# Reading the interface of a minibinder for 7,8-dihydroneopterin aldolase

The starting design is a 91-residue minibinder, modelled against the edge of a β-sheet and a neighbouring helix of 7,8-dihydroneopterin aldolase from Bacteroidota. All structures and binding changes here come from computer prediction, with no laboratory measurement.

Target sequence: MVKIELKGLEFFAYHGVYSEEQKSGNDFLIDLCVEGDFEKAVQNDDLAGTIDYEALYELIAIEMQTPSKLLEHVVGRILDQVVARYAEIKAITVAIEKLNPPIKGKCKATRVTISKEI

Starting design: GLKLSKDDLTYFEPKLDENNIISATARIRDEENNLPLKEVLEVVTELFIEYIEEQGFEILKILRAAAGRRKNEEGEKEVEVLVKFSVRKLN

This is the structural model for those sequences.
Amino acid sequence: MVKIELKGLEFFAYHGVYSEEQKSGNDFLIDLCVEGDFEKAVQNDDLAGTIDYEALYELIAIEMQTPSKLLEHVVGRILDQVVARYAEIKAITVAIEKLNPPIKGKCKATRVTISKEI
Amino acid sequence: GLKLSKDDLTYFEPKLDENNIISATARIRDEENNLPLKEVLEVVTELFIEYIEEQGFEILKILRAAAGRRKNEEGEKEVEVLVKFSVRKLN
């Protein structure tokens, strides 16, 4: 079983509960980890046997365009789109960080992570 | 502030669908990986608005927007802007 990861994808987008966030936007980081049976890529150097990193980026970028109030909803949408696209996936983890979040404490990021076994 | 013209972009594609939604994609080279994503998004959105209005449309609403860092097929670093506009054709 093979892990494929995208780490620290950088976006600016308008997710958030507060109207100020929805107006001014925030910086985000996305991590994606998928696990699955990619043995054709391992054995045969075959692109059809693996997931294309650029295609994963494009799926994520599309979901980052659409604002959500909750980061849980954003990662849920990303998870659903990746799983629907790639039947080979047996486990997936998606994490989103909102950088410099608008909370009272001094905080570098808030992070929401979702994991699912398929 | 950040100053960009359409000539600074490596990609600039507004695409109208049958529902009067323009899906707009732009890319700009950023080899030093230091262009601020917020400013790029704001400036590029204005470039799209200017272009769309010149084509005889009124912008009704910005439906979706994001900017992200990516690499192109040659491995060169870019900022990509994705915006969707709801529009109306002017008579």

The binder's third strand runs through the site. Its Ala67 and Arg69 form backbone hydrogen bonds with target Phe12 and Glu10, and its Ala65 forms one with target Gln65. Binder Arg69 and Arg70 make salt bridges to target Glu10 and Glu54, respectively. From the binder's first helix, Leu37, Lys38 and Leu41 gather around target Phe12, while Leu82 on its fourth strand rests against target Ala61 and Gln65.

Each variant is made from, and compared with, the best design so far, called the parent. Mutations are always in the binder.

## Variant 1

What happens on changing leucine 82 to asparagine, in the fourth strand?

Result: The mutation is predicted to be neutral, and the parent stays. Leu82 lies against target Ala61 and Gln65, whereas the polar asparagine keeps only Gln65. Elsewhere, the backbone of binder Arg69 gains a hydrogen bond to target Tyr57. Either the Ala61 contact is worth little or the new bond offsets its loss.

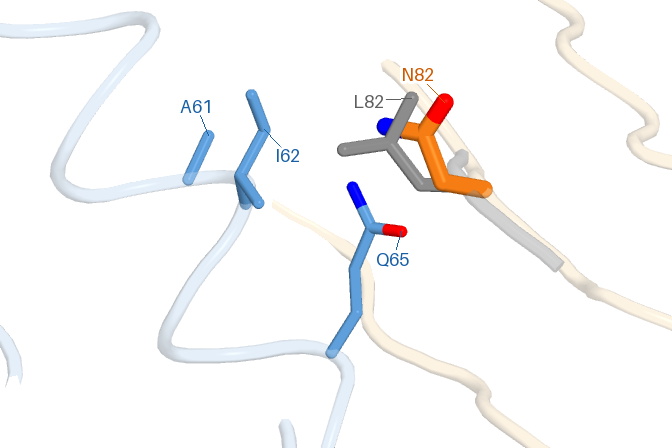
Leucine 82 to asparagine near target Ala61, Ile62 and Gln65, with the old side chain gray, the new one orange and target residues blue. Here and below, any dashes link polar atoms that lie close in one sampled model; only those that persist from model to model count as bonds in the text.

## Variant 2

How does alanine 67 to leucine, in the third strand, fare?

Result: It ranks far worse and is discarded. The backbone hydrogen bond to target Phe12 survives, but binder Leu37 loses target Glu10 and Phe11, while binder Lys38 gains packing against target Ser24. A plausible reading is that leucine is too bulky here and displaces the neighbouring binder helix.

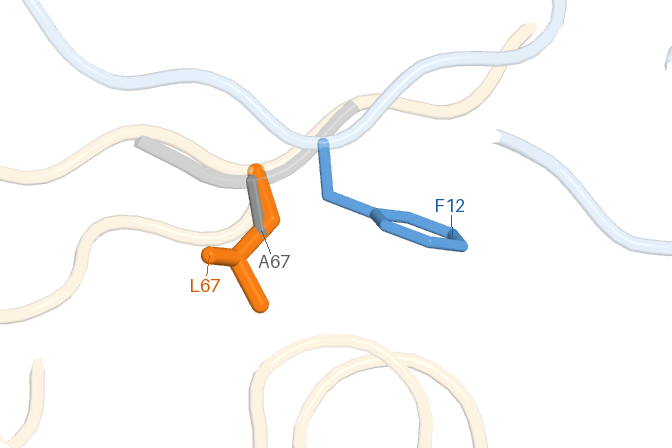
Alanine 67 to leucine beside target Phe12.

## Variant 3

What follows from glycine 68 to lysine together with glutamate 80 to leucine?

Result: The pair comes out far behind in the prediction and is dropped. In the parent, Gly68 on the third strand grazes target Glu10, Phe11 and Tyr57, and Glu80 on the fourth grazes target Tyr57 and Ala61. The variant cannot be placed reliably on the target, so its contacts are unknown. A long lysine may not fit where glycine sat, but either mutation could be responsible.

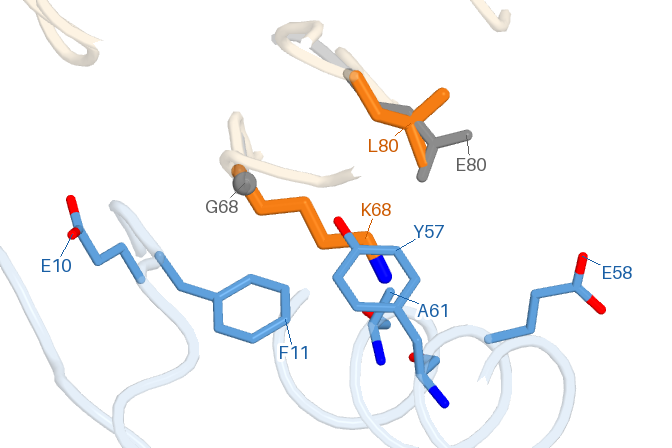
Glycine 68 to lysine and glutamate 80 to leucine, overlaid on the parent's pose near target Glu10, Phe11, Tyr57, Glu58 and Ala61.

## Variant 4

What is the effect of tyrosine 11 to phenylalanine plus alanine 67 to serine?

Result: The two rank level with the parent, which is retained. Binder position 11, in the first strand, has no lasting contact with the target in either form. Ser67 keeps the backbone bond to target Phe12. Serine adds only a hydroxyl to alanine, so its tolerance fits the idea that leucine was too large.

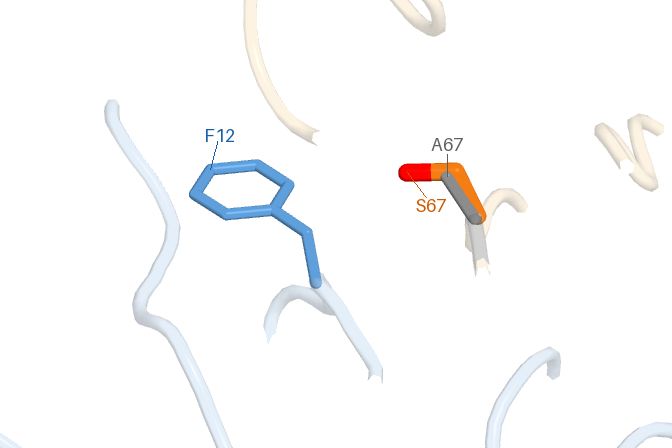
Alanine 67 to serine beside target Phe12.

## Variant 5

How does the design respond to glutamate 42 to leucine and glutamate 80 to glutamine?

Result: This combination is predicted to strengthen binding, and it becomes the parent. In the first helix, Glu42 had no stable target contact, and Leu42 only brushes target Tyr14. Gln80 trades glancing contacts with target Tyr57 and Ala61 for a hydrogen bond to target Glu58. Binder Arg70 gains a salt bridge to Glu58 too, and the backbone of binder Arg69 bonds to Tyr57.

Replacing a carboxylate with an amide plausibly suits this acidic target helix, removing repulsion and supplying a hydrogen-bond donor. The mutations arrive together, however, so neither can take sole credit.

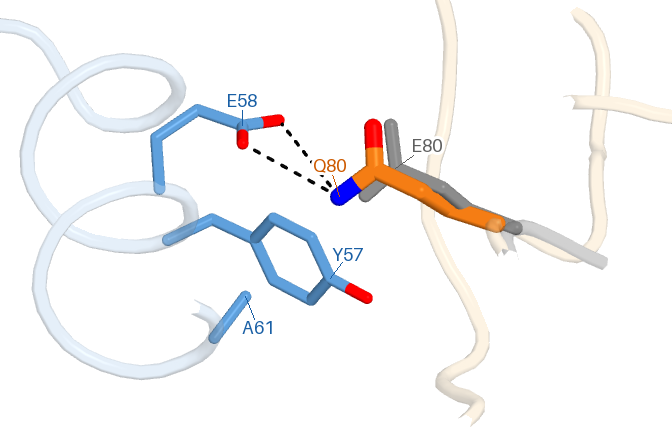
Glutamate 80 to glutamine near target Tyr57, Glu58 and Ala61.

## Variant 6

What comes of lysine 6 to methionine with alanine 67 to serine?

Result: The pair is predicted to be harmless but no help, and is not kept. Binder position 6 lies in a loop and holds no steady contact with the target. Ser67 again preserves the bond to target Phe12, and binder Ala66 picks up target Ala13 without evident benefit.

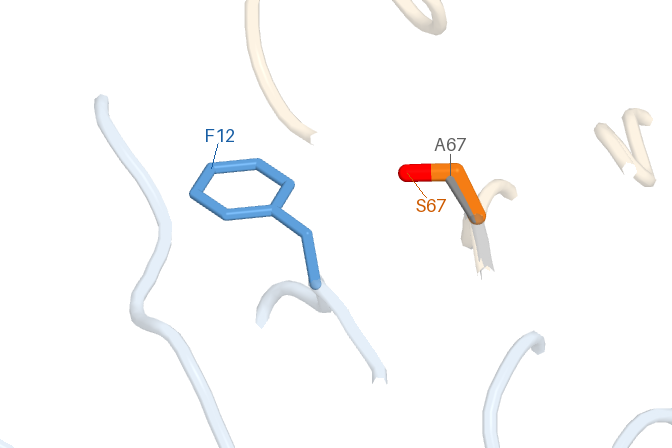
Alanine 67 to serine, shown with target Phe12.

## Variant 7

And if alanine 67 to serine is paired with lysine 89 to aspartate?

Result: The ranking hardly moves, so the parent stands. The charge reversal falls at a fourth-strand position that does not engage the target before or after. Ser67 still bonds to target Phe12 through its backbone, and its hydroxyl appears to add nothing.

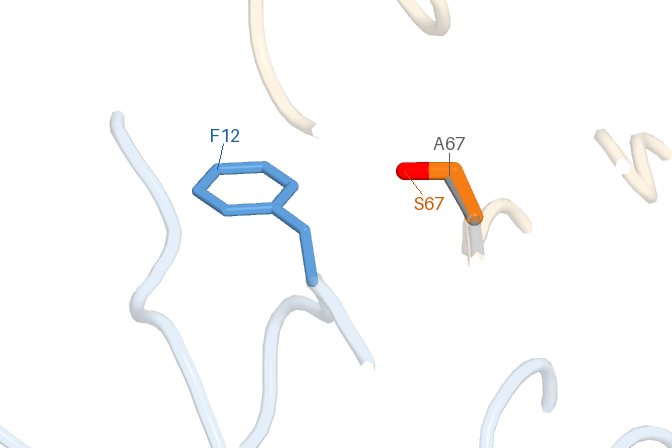
Alanine 67 to serine next to target Phe12.

## Variant 8

What do lysine 38 to aspartate and alanine 66 to lysine do together?

Result: They are predicted to be strongly deleterious and are rejected. In the parent, Lys38 lies against target Phe12 and hydrogen-bonds to the backbone of target Ser24, while Ala66 nestles against target Met64 and Gln65. The variant yields no trustworthy binding pose. Aspartate lacks lysine's reach and its donor group, and lysine may overfill the alanine's space, but the two effects cannot be separated.

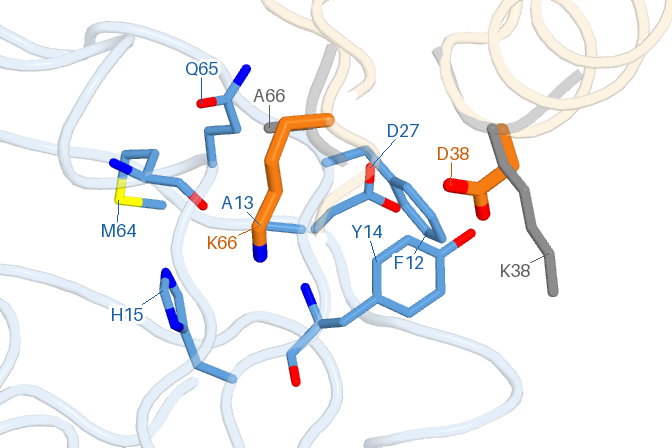
Lysine 38 to aspartate and alanine 66 to lysine, overlaid on the parent's pose near target Phe12, Tyr14, Met64 and Gln65.

## Variant 9

Where does arginine 64 to glycine, in the third strand, leave the design?

Result: It comes out ahead in the prediction and is the new parent. Arg64 lay against target Gln65 and Thr66 and hydrogen-bonded to Thr66, whereas glycine only skims target Gln65 and Pro67. Binder Leu82 gains target Ile62, and binder Leu41 loses target Phe12. The lost contacts do not explain the gain. Perhaps removing a large side chain, or freeing the backbone, lets the sheet settle better against the target helix.

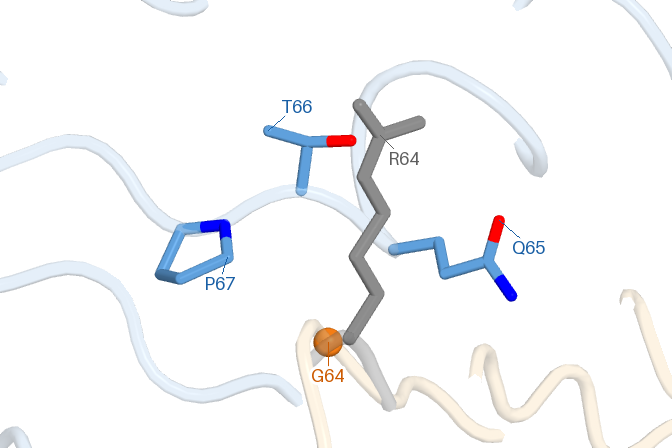
Arginine 64 to glycine near target Gln65, Thr66 and Pro67.

## Variant 10

What does leucine 41 to asparagine do in the first helix?

Result: It ranks about the same, and leucine stays. Leu41 packs against target Tyr14, while asparagine hydrogen-bonds to that residue and touches target Phe12. Polar and nonpolar contacts seem to serve about equally here.

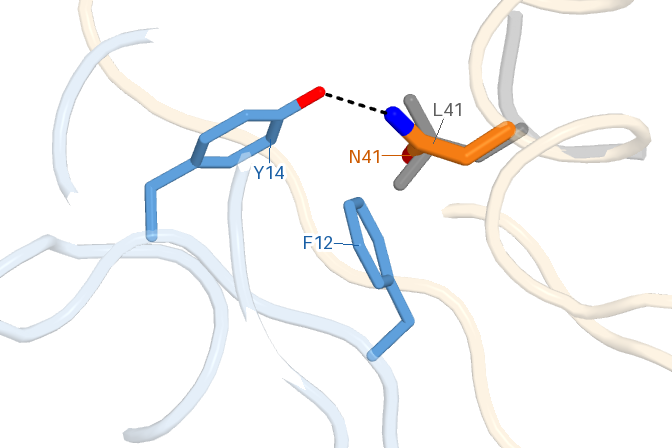
Leucine 41 to asparagine beside target Phe12 and Tyr14.

## Variant 11

How do alanine 67 to leucine and glutamine 80 to methionine fare together?

Result: The variant is predicted to weaken binding greatly and is set aside. Leu67 keeps its backbone bond to target Phe12, but binder Leu37 again loses target Phe11. Met80 gives up the hydrogen bond to target Glu58 and leans on target Tyr57, and binder Leu82 loses target Ile62. New contacts, including a salt bridge from binder Arg27 to Glu58, do not compensate. Leu67 alone caused a large drop in variant 2, so it is the likelier cause, and methionine's own effect remains unclear.

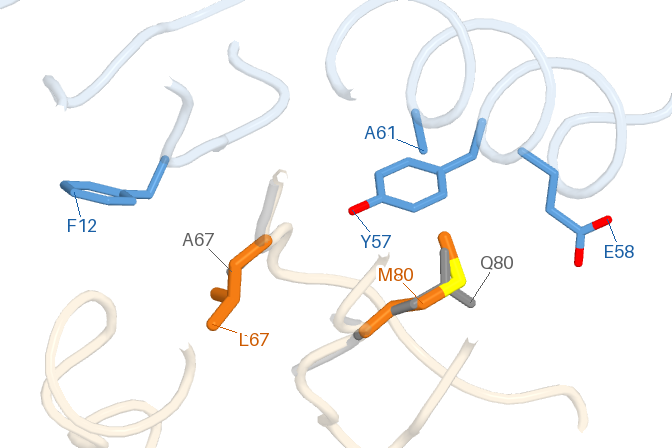
Alanine 67 to leucine and glutamine 80 to methionine near target Phe12, Tyr57, Glu58 and Ala61.

## Variant 12

What is the outcome of leucine 82 to proline?

Result: The mutation is predicted to be harmful, so Leu82 remains. Of its target partners Ala61, Ile62 and Gln65, proline keeps only Gln65, while binder Leu41 regains target Phe12. Asparagine also kept only Gln65, without penalty, though in an earlier parent. This suggests a backbone problem, since proline lacks an amide hydrogen and fits poorly within a strand.

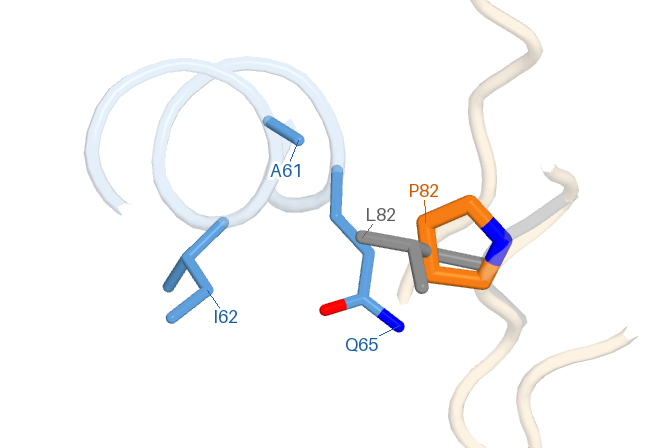
Leucine 82 to proline near target Ala61, Ile62 and Gln65.

## Variant 13

What happens with leucine 42 to asparagine?

Result: The prediction is essentially unchanged, as is the parent. Both side chains make only slight contact with target Tyr14. Leucine's hydrophobicity therefore seems unimportant to the gain in variant 5, although removing the original glutamate may still have mattered.

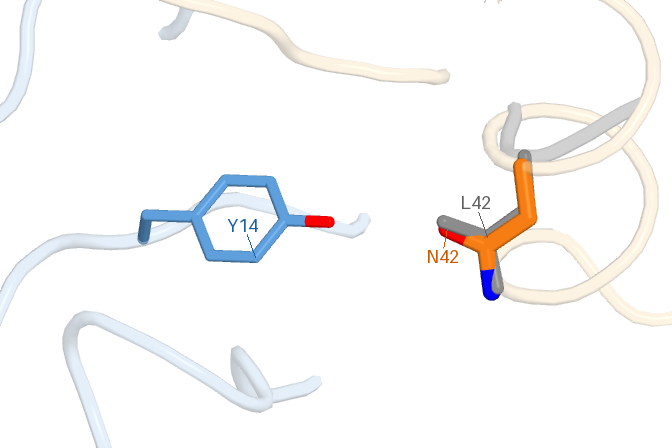
Leucine 42 to asparagine beside target Tyr14.

## Variant 14

How does leucine 63 to glutamate, combined with lysine 84 to leucine, compare?

Result: It comes out even and is not adopted. On the third strand, either residue at position 63 just reaches target Pro67. On the fourth, Leu84 packs against target Gln65 as Lys84 did, suggesting that this contact does not need a charge.

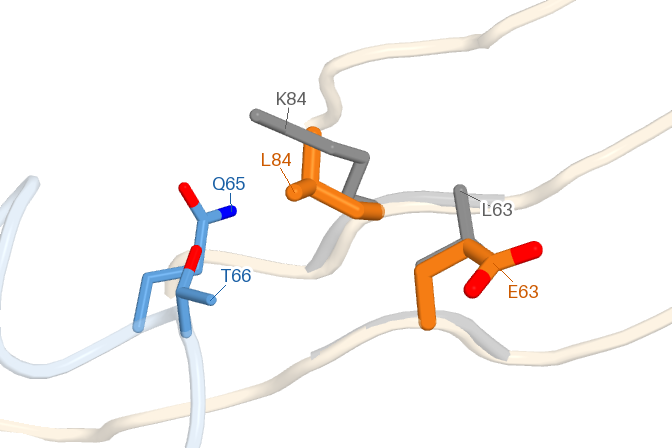
Leucine 63 to glutamate and lysine 84 to leucine near target Gln65 and Thr66.

## Variant 15

What about leucine 41 to serine?

Result: This mutation is predicted to be neutral and is not carried forward. The small polar side chain exchanges packing on target Tyr14 for contact with target Phe12. Serine does as well as asparagine without its hydrogen bond, so position 41 appears permissive.

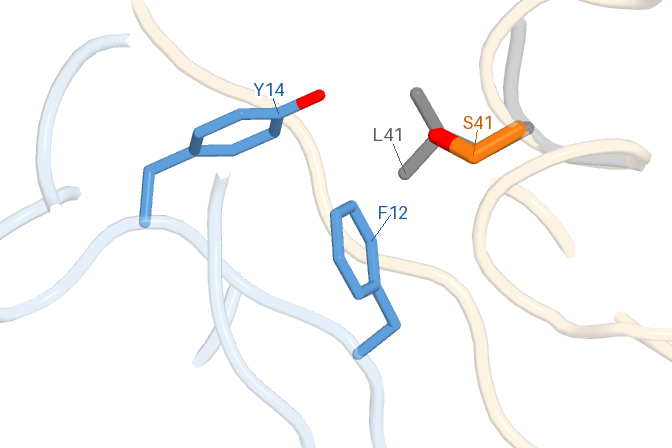
Leucine 41 to serine beside target Phe12 and Tyr14.

## Variant 16

What results from alanine 26 to glycine along with glutamate 73 to lysine?

Result: The variant ranks alongside the parent, which is kept. Binder position 26, in the second strand, makes no consistent target contact. Glu73, in a loop, sits near the like-charged target Glu54, and lysine removes that pairing but only grazes Glu54. Any repulsion at this flexible position may be too weak to matter.

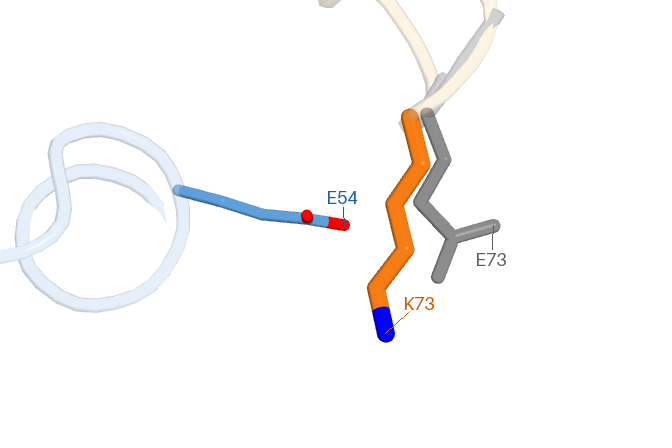
Glutamate 73 to lysine near target Glu54.

## What this target wants

The best design is variant 9, which carries glutamate 42 to leucine, arginine 64 to glycine and glutamate 80 to glutamine. It ranks far better than the start, and its interface is predicted with confidence.

Final design: GLKLSKDDLTYFEPKLDENNIISATARIRDEENNLPLKEVLLVVTELFIEYIEEQGFEILKILGAAAGRRKNEEGEKEVQVLVKFSVRKLN

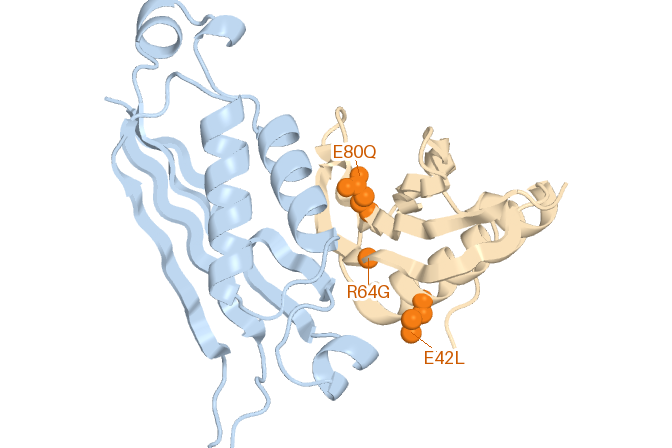
The final complex, with the target pale blue, the binder pale orange and side chains that differ from the start as orange spheres.

The predictions favor a third strand that lies close to the target, with backbone hydrogen bonds from binder positions 65, 67 and 69 to target Gln65, Phe12 and Glu10. Small side chains suit this stretch: glycine at 64, alanine or serine at 67 and, on less direct evidence, the original Ala66 and Gly68.

Around that strand, the favored design meets the target's acids with positive or neutral polar groups. Binder Arg69 pairs with target Glu10, and binder Arg70 and Gln80 engage target Glu58. Binder Leu37 and Lys38 cover target Phe12, and binder Leu82 packs against target Ala61, Ile62 and Gln65. Of these binder residues, Leu37, Arg69 and Arg70 are never mutated, so their importance rests on modelled contacts alone. Binder positions 41, 42, 63, 73 and 84 tolerate the substitutions tried.

The predictions argue against bulk at binder position 67 and proline at 82. They also disfavor lysine at 68 with leucine at 80, and aspartate at 38 with lysine at 66, though those mutations are tested only in pairs.